User: The target is HPr, a phosphocarrier protein of bacterial sugar uptake. Where does this antibody Fv sit on it?

Target: MSTRTTTIAAASGLHARPAAMFVQAASKSGLAVTIGRPGETPVDARSILSVMGLGAKFGETVELSAEGDNADEVLDTLVANLQTDPEA

Starting design: VH: EVQLVQSGAEVKKPGSSVKVSCKASGGTLREFGISWVRQAPGQGLEWMGGIFLLFGMENYAQKFQGRVTITADESTSTAYMELSSLRSEDTAVYYCARVNLEYFIGEIDSWGQGTLVTVSS VL: NFMLTQPHSVSESPGKTVTISCTRSSGNIGDNFVYWYQQRPGSAPTTVIYRDDQRPSGVPDRFSGSIDSSSNSASLTISGLKTEDEADYYCQSYDAFELYMVFGGGTKLTVL

Predicted structure:
């Protein structure tokens, strides 16, 4: 199992369009990726309803986890996604 | 299981408007999106627009911008599509479709039965 | 907006294999999922492939989907063709950021 932590760069937080881009990347990865606040029960990163339900705001820290041979590469890509504000 | 039931067929004159309803039974309207897709006789499927209440969002195909309005009433679990300034080329079957929110706008997992709208003089 | 281009018609004999192409005009086909629908006259469409290559319950395993990034296209392949497969087939994709769906123009499959 691989993990990464990062902060939400989207000024409006992890909602609608930023969440959709993140969820789409997670879904296309082929891995079961999870996202959550550190120390809390994570949710399925491939579910837009679950990801938006976190209510993660600009600057909040989140933790990503995945298993698989390419998990580190997938997580690095998803971290880069979250570090970009697609609405800027 | 959620089922989509649409209002009945309509015959309209050019220049008028039509409002087609789509009732979602067995579920709540906030759990999924609703897209509207039409099909003229002998023609292909054409996306008109969609509404996503959980996100407070709606969007329309450019071709229909200004003539189509998609709304929803959560209390009755019903979505509506209204097309104004009707012309003969608007004669089509109009479908509502349930959109799985896991893949945001992209995945249709259920279709209504279709509503025939005929526009004639 | 992008377009999805399909052949207008294809035909093949029972027991043979047919492939229906779906080419995306701009953006990468692989960045968004592709869906395939079957439609018979007088009926609403039904899904035969979702998320590029997945089959819904009840769809025979002779239906398969694939993505070819080099040609920017998706394909629906139907092997062991049966006369009941005669229908119109549509591909569909979307733009998650600009919030729109696009259907291909449709392909009439004839089983001779």
């Amino acid at each position: 199992m691989s993990t990464r932590t990062t902060t939400i760069a989207a000024a409006s937080g992890l909602h609608a369009r930023p969440a959709a881009m993140f969820v789409q990347a997670a879904s296309k990865s082929g891995l079961a990726v999870t996202i959550g606040r550190p120390g809390e029960t994570p949710v399925d990163a491939r579910s837009i309803l679950s990801v938006m339900g976190l209510g993660a705001k600009f600057g909040e820290t989140v933790e990503l986890s995945a298993e698989g041979d390419n998990a580190d590469e997938v997580l690095d890509t998803l971290v880069a996604n979250l570090q970009t504000d697609p609405e800027a | 299981e959620v089922q989509l039931v649409q209002s009945g067929a309509e015959v309209k004159k050019p220049g008028s408007s039509v409002k087609v309803s789509c009732k979602a039974s067995g579920g709540t309207l906030r759990e999924f999106g609703i897209s509207w897709v039409r099909q003229a006789p002998g023609q292909g499927l054409e996306w008109m627009g969609g509404i996503f209440l959980l996100f407070g969002m709606e969007n329309y195909a450019q071709k229909f911008q200004g003539r189509v309005t998609i709304t929803a009433d959560e209390s009755t679990s019903t979505a509506y599509m209204e097309l104004s300034s009707l012309r003969s080329e608007d004669t089509a079957v109009y479908y509502c479709a349930r959109v799985n929110l896991e893949y945001f706008i992209g995945e249709i997992d259920s279709w209504g039965q279709g509503t025939l709208v005929t526009v004639s003089s | 907006n992008f377009m999805l281009t399909q052949p207008h018609s294809v035909s093949e004999s029972p027991g043979k294999t047919v492939t229906i192409s779906c080419t995306r005009s701009s953006g990468n086909i692989g960045d968004n999922f592709v869906y395939w629908y079957q439609q018979r006259p007088g009926s609403a469409p039904t899904t035969v492939i979702y998320r590029d290559d997945q089959r819904p319950s009840g769809v025979p395993d002779r239906f398969s989907g694939s993505i070819d990034s080099s040609s920017n296209s998706a394909s629906l392949t139907i092997s062991g063709l049966k006369t009941e497969d005669e229908a119109d087939y549509y591909c569909q994709s979307y733009d998650a950021f600009e919030l729109y769906m696009v259907f291909g123009g449709g392909t009439k499959l004839t089983v001779l």

Expert: It covers a largely helical face, including target R17 through K28 and a hydrophobic patch of I48, L49 and M52. All structures and effects here are predicted, and none is measured. Numbering is sequential along each chain, and binder residues are marked heavy or light.

User: How does heavy F55R affect binding?

Expert: Negatively, by prediction. This CDR-H2 phenylalanine rests against target I48 and M52, whereas arginine finds no lasting partner. Charge probably suits that greasy patch poorly, and new packing by heavy L53 and light A96 does not compensate.

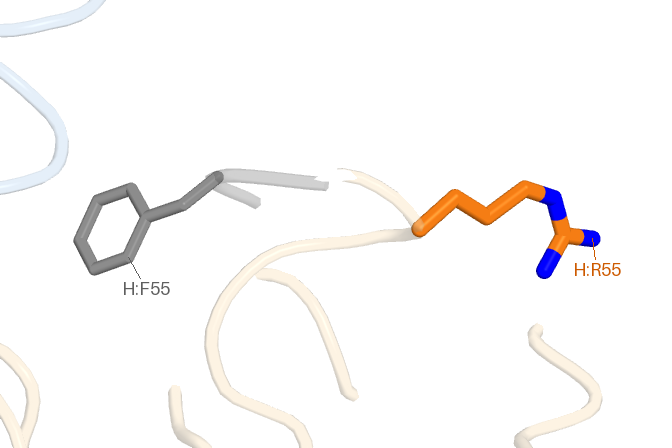
Heavy F55R, with the old binder laid onto the new pose and no target residue near enough to draw; close-ups show old side chains gray, new ones orange and target residues blue. The close-ups each come from a single predicted structure, whose polar contacts are dashed; a bond that most other predictions lack is treated as absent in the text.

User: What do light Y94T and A96D together do to binding?

Expert: They are predicted to weaken it. In CDR-L3, light Y94 leans on target Q24, while light A96 grazes target A20 and Q24. The variant cannot be placed reliably, so its contacts are unknown, and neither substitution can be singled out.

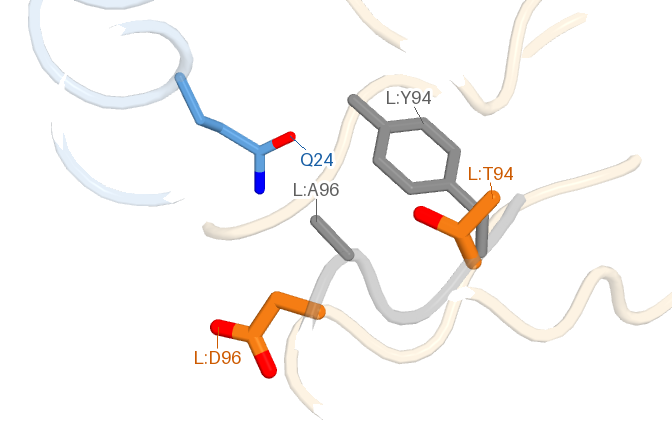
Light Y94T and A96D, laid onto the parent's pose beside target Q24.

User: Tell me plainly whether heavy F52I with light N32H helps or harms.

Expert: It helps predicted binding, and this variant becomes the parent. In CDR-L1, light N32 hydrogen-bonds to target Q24; histidine instead has a backbone hydrogen bond with target K28. Heavy position 52, in CDR-H2, makes no stable contact either way. Heavy I105 gains packing on target I48, and light A96 on target A20 and M21. The credit belongs to the pair.

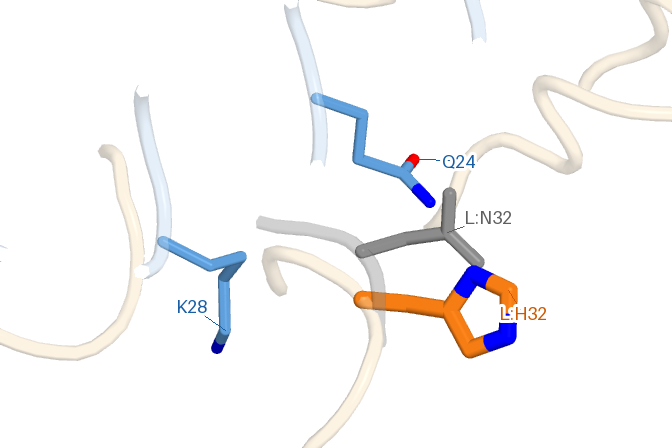
Light N32H with target Q24 and K28.

User: State whether heavy F55L with light Y94L is favourable or unfavourable.

Expert: Strongly unfavourable, as modelled. Heavy L55 keeps target I48 and M52 and adds A16, but light L94 loses tyrosine's faint touch on target Q24. Light D31 shifts its backbone hydrogen bond from target Q24 to K28, and light H32 loses its own. Either substitution could be responsible.

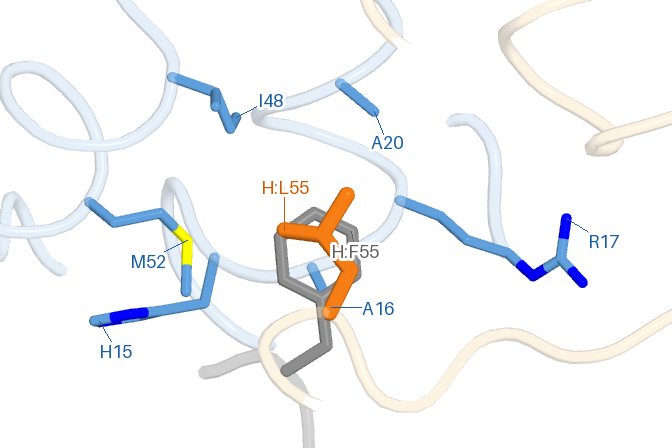
Heavy F55L with target residues including A16, I48 and M52.

User: What's the effect of light M101W?

Expert: Negative, in the prediction. Neither side chain at this CDR-L3 position steadily touches the target, so contacts do not explain the loss.

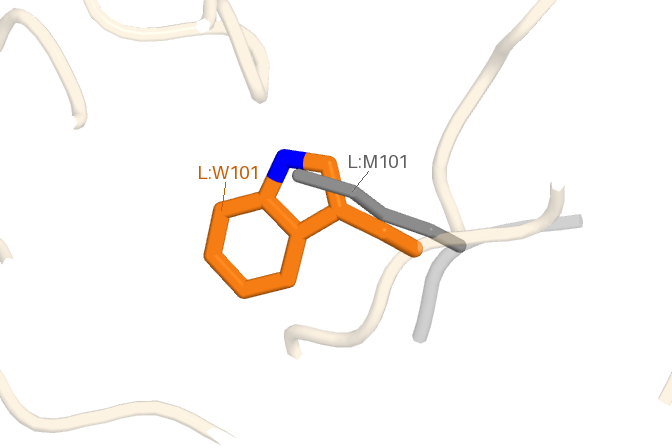
Light M101W, with no target residue close enough to draw.

User: What does light G30E do to binding?

Expert: Nothing notable; predicted binding holds steady, and the parent stays. Both residues make a backbone hydrogen bond from CDR-L1 to target K28. Glutamate forms no salt bridge with that lysine, which may be why it adds nothing.

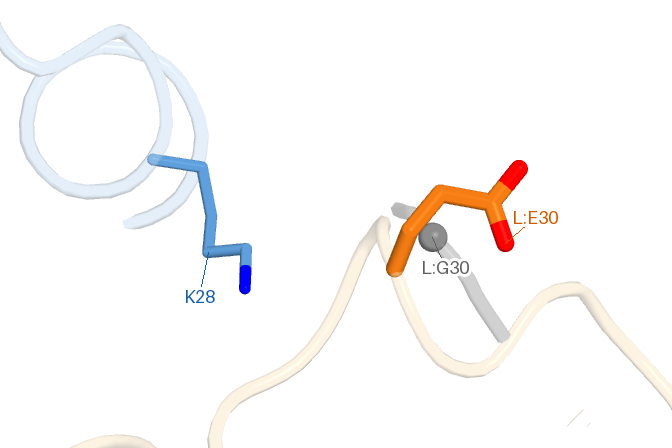
Light G30E with target K28.

User: Does light D31R help or harm?

Expert: It harms computed binding, although this CDR-L1 position keeps its backbone hydrogen bond to target Q24. Turning a negative charge positive near target K28 is a plausible cause.

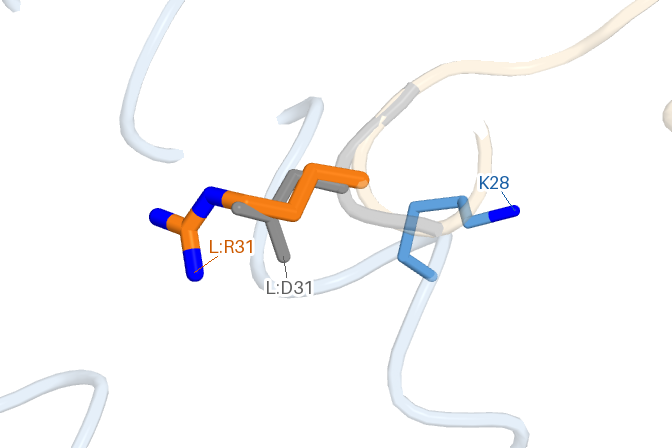
Light D31R with target K28.

User: Is light Y94N favourable or unfavourable?

Expert: Very unfavourable, by prediction. Tyrosine only brushes target Q24, and asparagine has no steady contact. Packing also disappears between heavy L101 and target I48, light A96 and target A20, and light F97 and target P86. Tyrosine's particular shape may therefore support the surrounding loops.

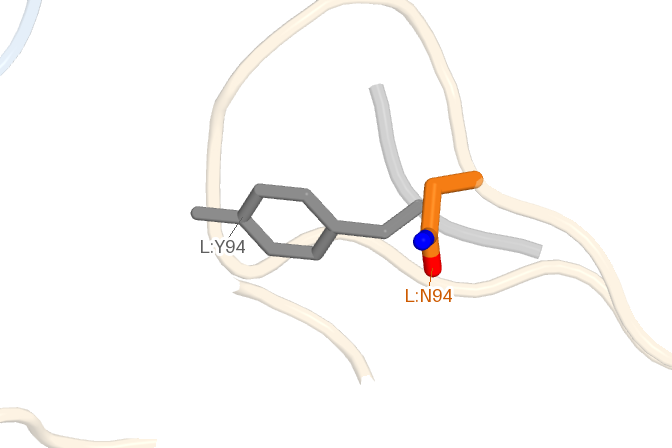
Light Y94N, with no target residue in drawing range.

User: What's the effect of heavy G56D?

Expert: Positive, as computed, and this variant is the new parent. Neither glycine nor aspartate at this CDR-H2 position holds a target contact, leaving the gain unexplained.

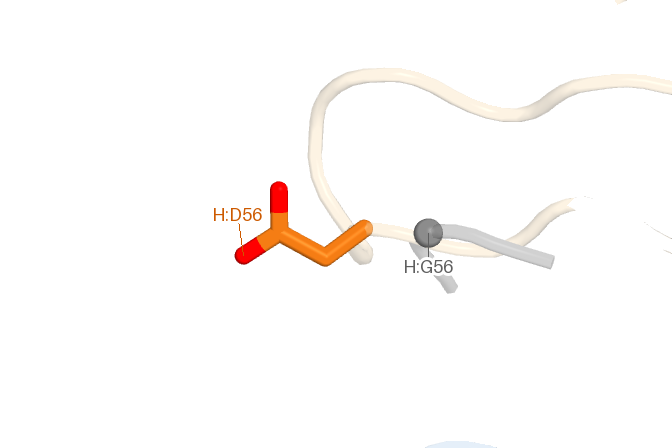
Heavy G56D, with no target residue near enough to show.

User: What happens to binding with light F33T?

Expert: It is predicted to weaken greatly. The CDR-L1 ring lies against target S27 and K28, while threonine scarcely reaches K28. A broad ring probably covers the lysine's hydrocarbon stem as a short side chain cannot.

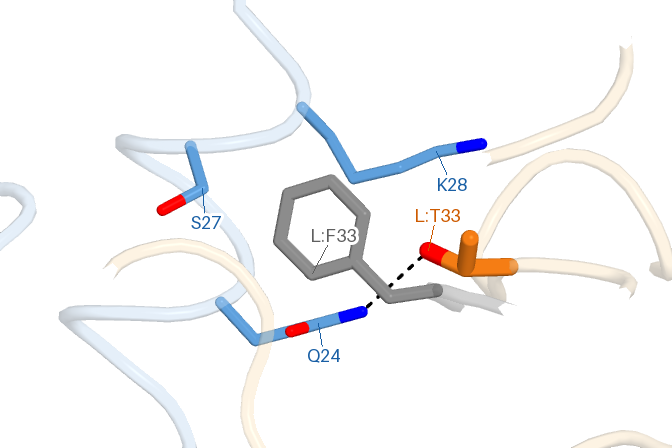
Light F33T with target Q24, S27 and K28.

User: Plainly, does heavy Y103K help or harm?

Expert: It harms modelled binding severely. Tyrosine's main chain, in CDR-H3, hydrogen-bonds to that of target I48. Lysine loses this bond and merely skims target R46 and I48, while light A96 comes off target M21. Tyrosine may hold the backbone in place, and target R46 may repel lysine.

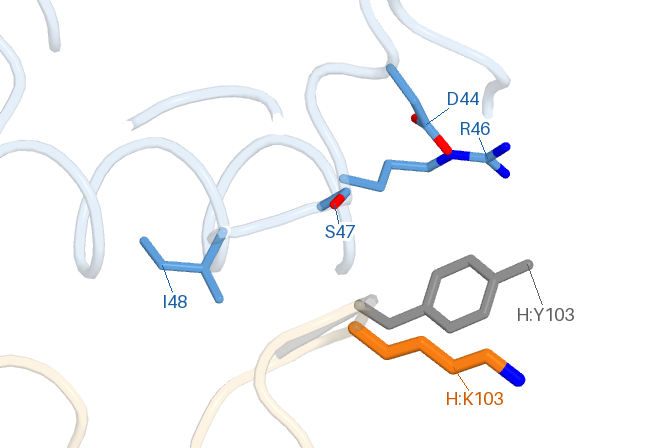
Heavy Y103K with target D44, R46, S47 and I48.

User: State whether heavy F55N with light Y94W is favourable or unfavourable.

Expert: Highly unfavourable, in the prediction. Heavy F55 covers target I48, L49 and M52, but asparagine retains only M52, and light W94 has no lasting contact. Heavy Y103 loses its bond to target I48, and light A96 and F97 lose packing on target A20 and R17, respectively. Reduced hydrophobic cover may contribute, though the substitutions' effects cannot be separated.

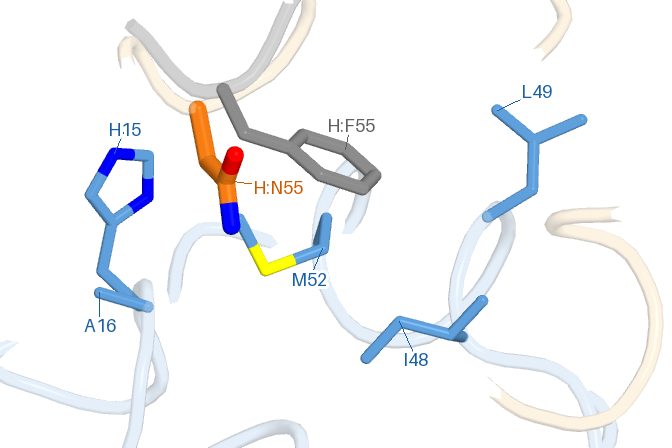
Heavy F55N with target H15, A16, I48, L49 and M52.

User: What's the effect of heavy E102Y?

Expert: Negative, as modelled. This CDR-H3 position keeps its backbone hydrogen bond to target S47, and tyrosine adds a main-chain bond with target I48 and packing on L49. However, heavy L101 loses its packing on target I48. That loss, or the missing negative charge, may outweigh the additions.

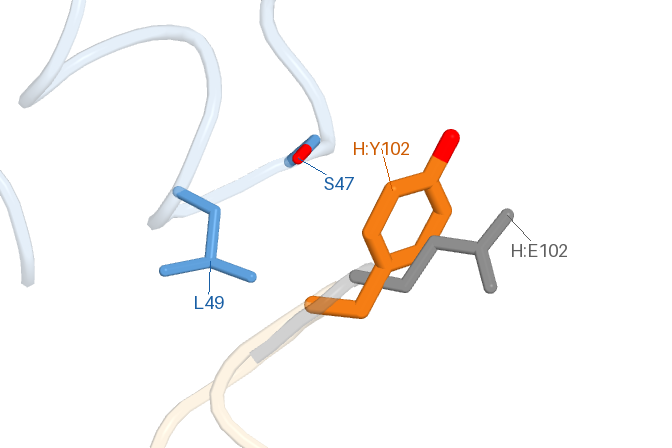
Heavy E102Y with target S47 and L49.

User: What does light Y100T do to binding?

Expert: It strengthens predicted binding, so this variant becomes the parent. Neither residue at this CDR-L3 position steadily engages the target, and light D31 even loses its backbone hydrogen bond to target Q24. The contacts do not account for the improvement.

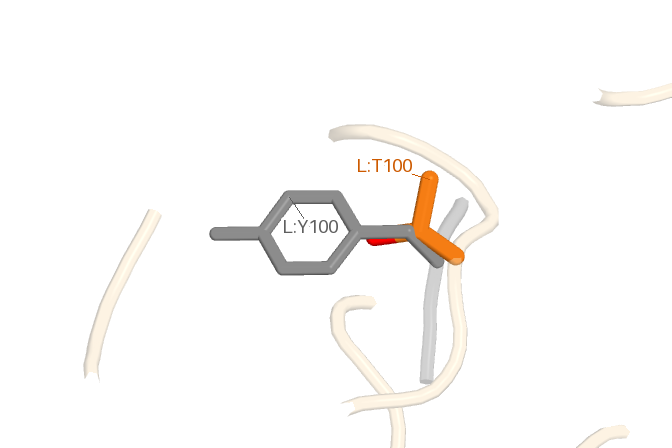
Light Y100T, with no target residue close enough to show.

User: Does heavy T28S help or harm?

Expert: Neither, really; expected binding is about the same, and the parent stays. This CDR-H1 position has no stable target contact before or after, so losing a methyl group probably matters little.

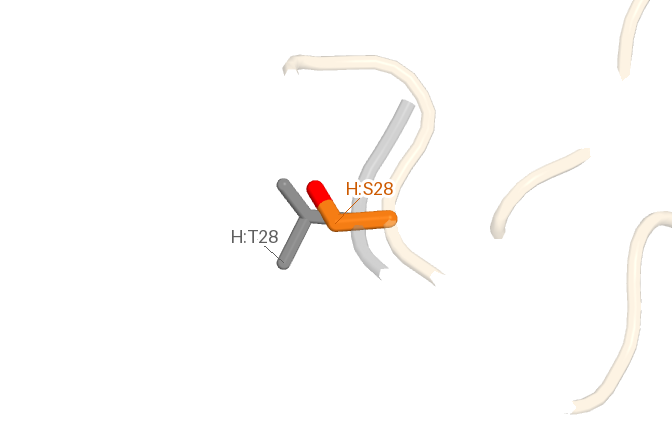
Heavy T28S, with no target residue near enough to draw.

User: Which design is best overall?

Expert: The one carrying heavy F52I and G56D with light N32H and Y100T. It is predicted to bind far better than the start, with a confidently modelled interface.

Final design: VH: EVQLVQSGAEVKKPGSSVKVSCKASGGTLREFGISWVRQAPGQGLEWMGGIILLFDMENYAQKFQGRVTITADESTSTAYMELSSLRSEDTAVYYCARVNLEYFIGEIDSWGQGTLVTVSS VL: NFMLTQPHSVSESPGKTVTISCTRSSGNIGDHFVYWYQQRPGSAPTTVIYRDDQRPSGVPDRFSGSIDSSSNSASLTISGLKTEDEADYYCQSYDAFELTMVFGGGTKLTVL

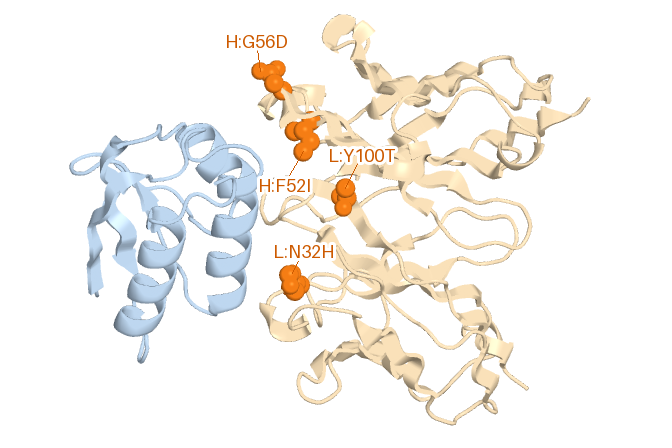
The final complex, with the target pale blue, the binder pale orange and side chains that differ from the start as orange spheres.

User: What does this target want from a binder?

Expert: The predictions favour hydrophobic cover for target I48, L49 and M52, supplied by heavy F55, L101 and I105. Alongside it, heavy L101, E102 and Y103 make backbone hydrogen bonds with target S47 through L49. Their side chains can still matter: glutamate is preferred to tyrosine at heavy 102, and tyrosine to lysine at heavy 103.

Around target Q24, S27 and K28, they favour the ring of light F33, hydrogen bonding by light H32, and a salt bridge from light D52 to the lysine. Nonpolar light A96, F97 and L99 together cover target A16, R17, A20 and M21. Positions with little direct contact count too: keep tyrosine at light 94, aspartate at heavy 56 and threonine at light 100.

They argue against positive charge at heavy 55, heavy 103 or light 31, tryptophan at light 101, and small polar replacements for light F33 or Y94.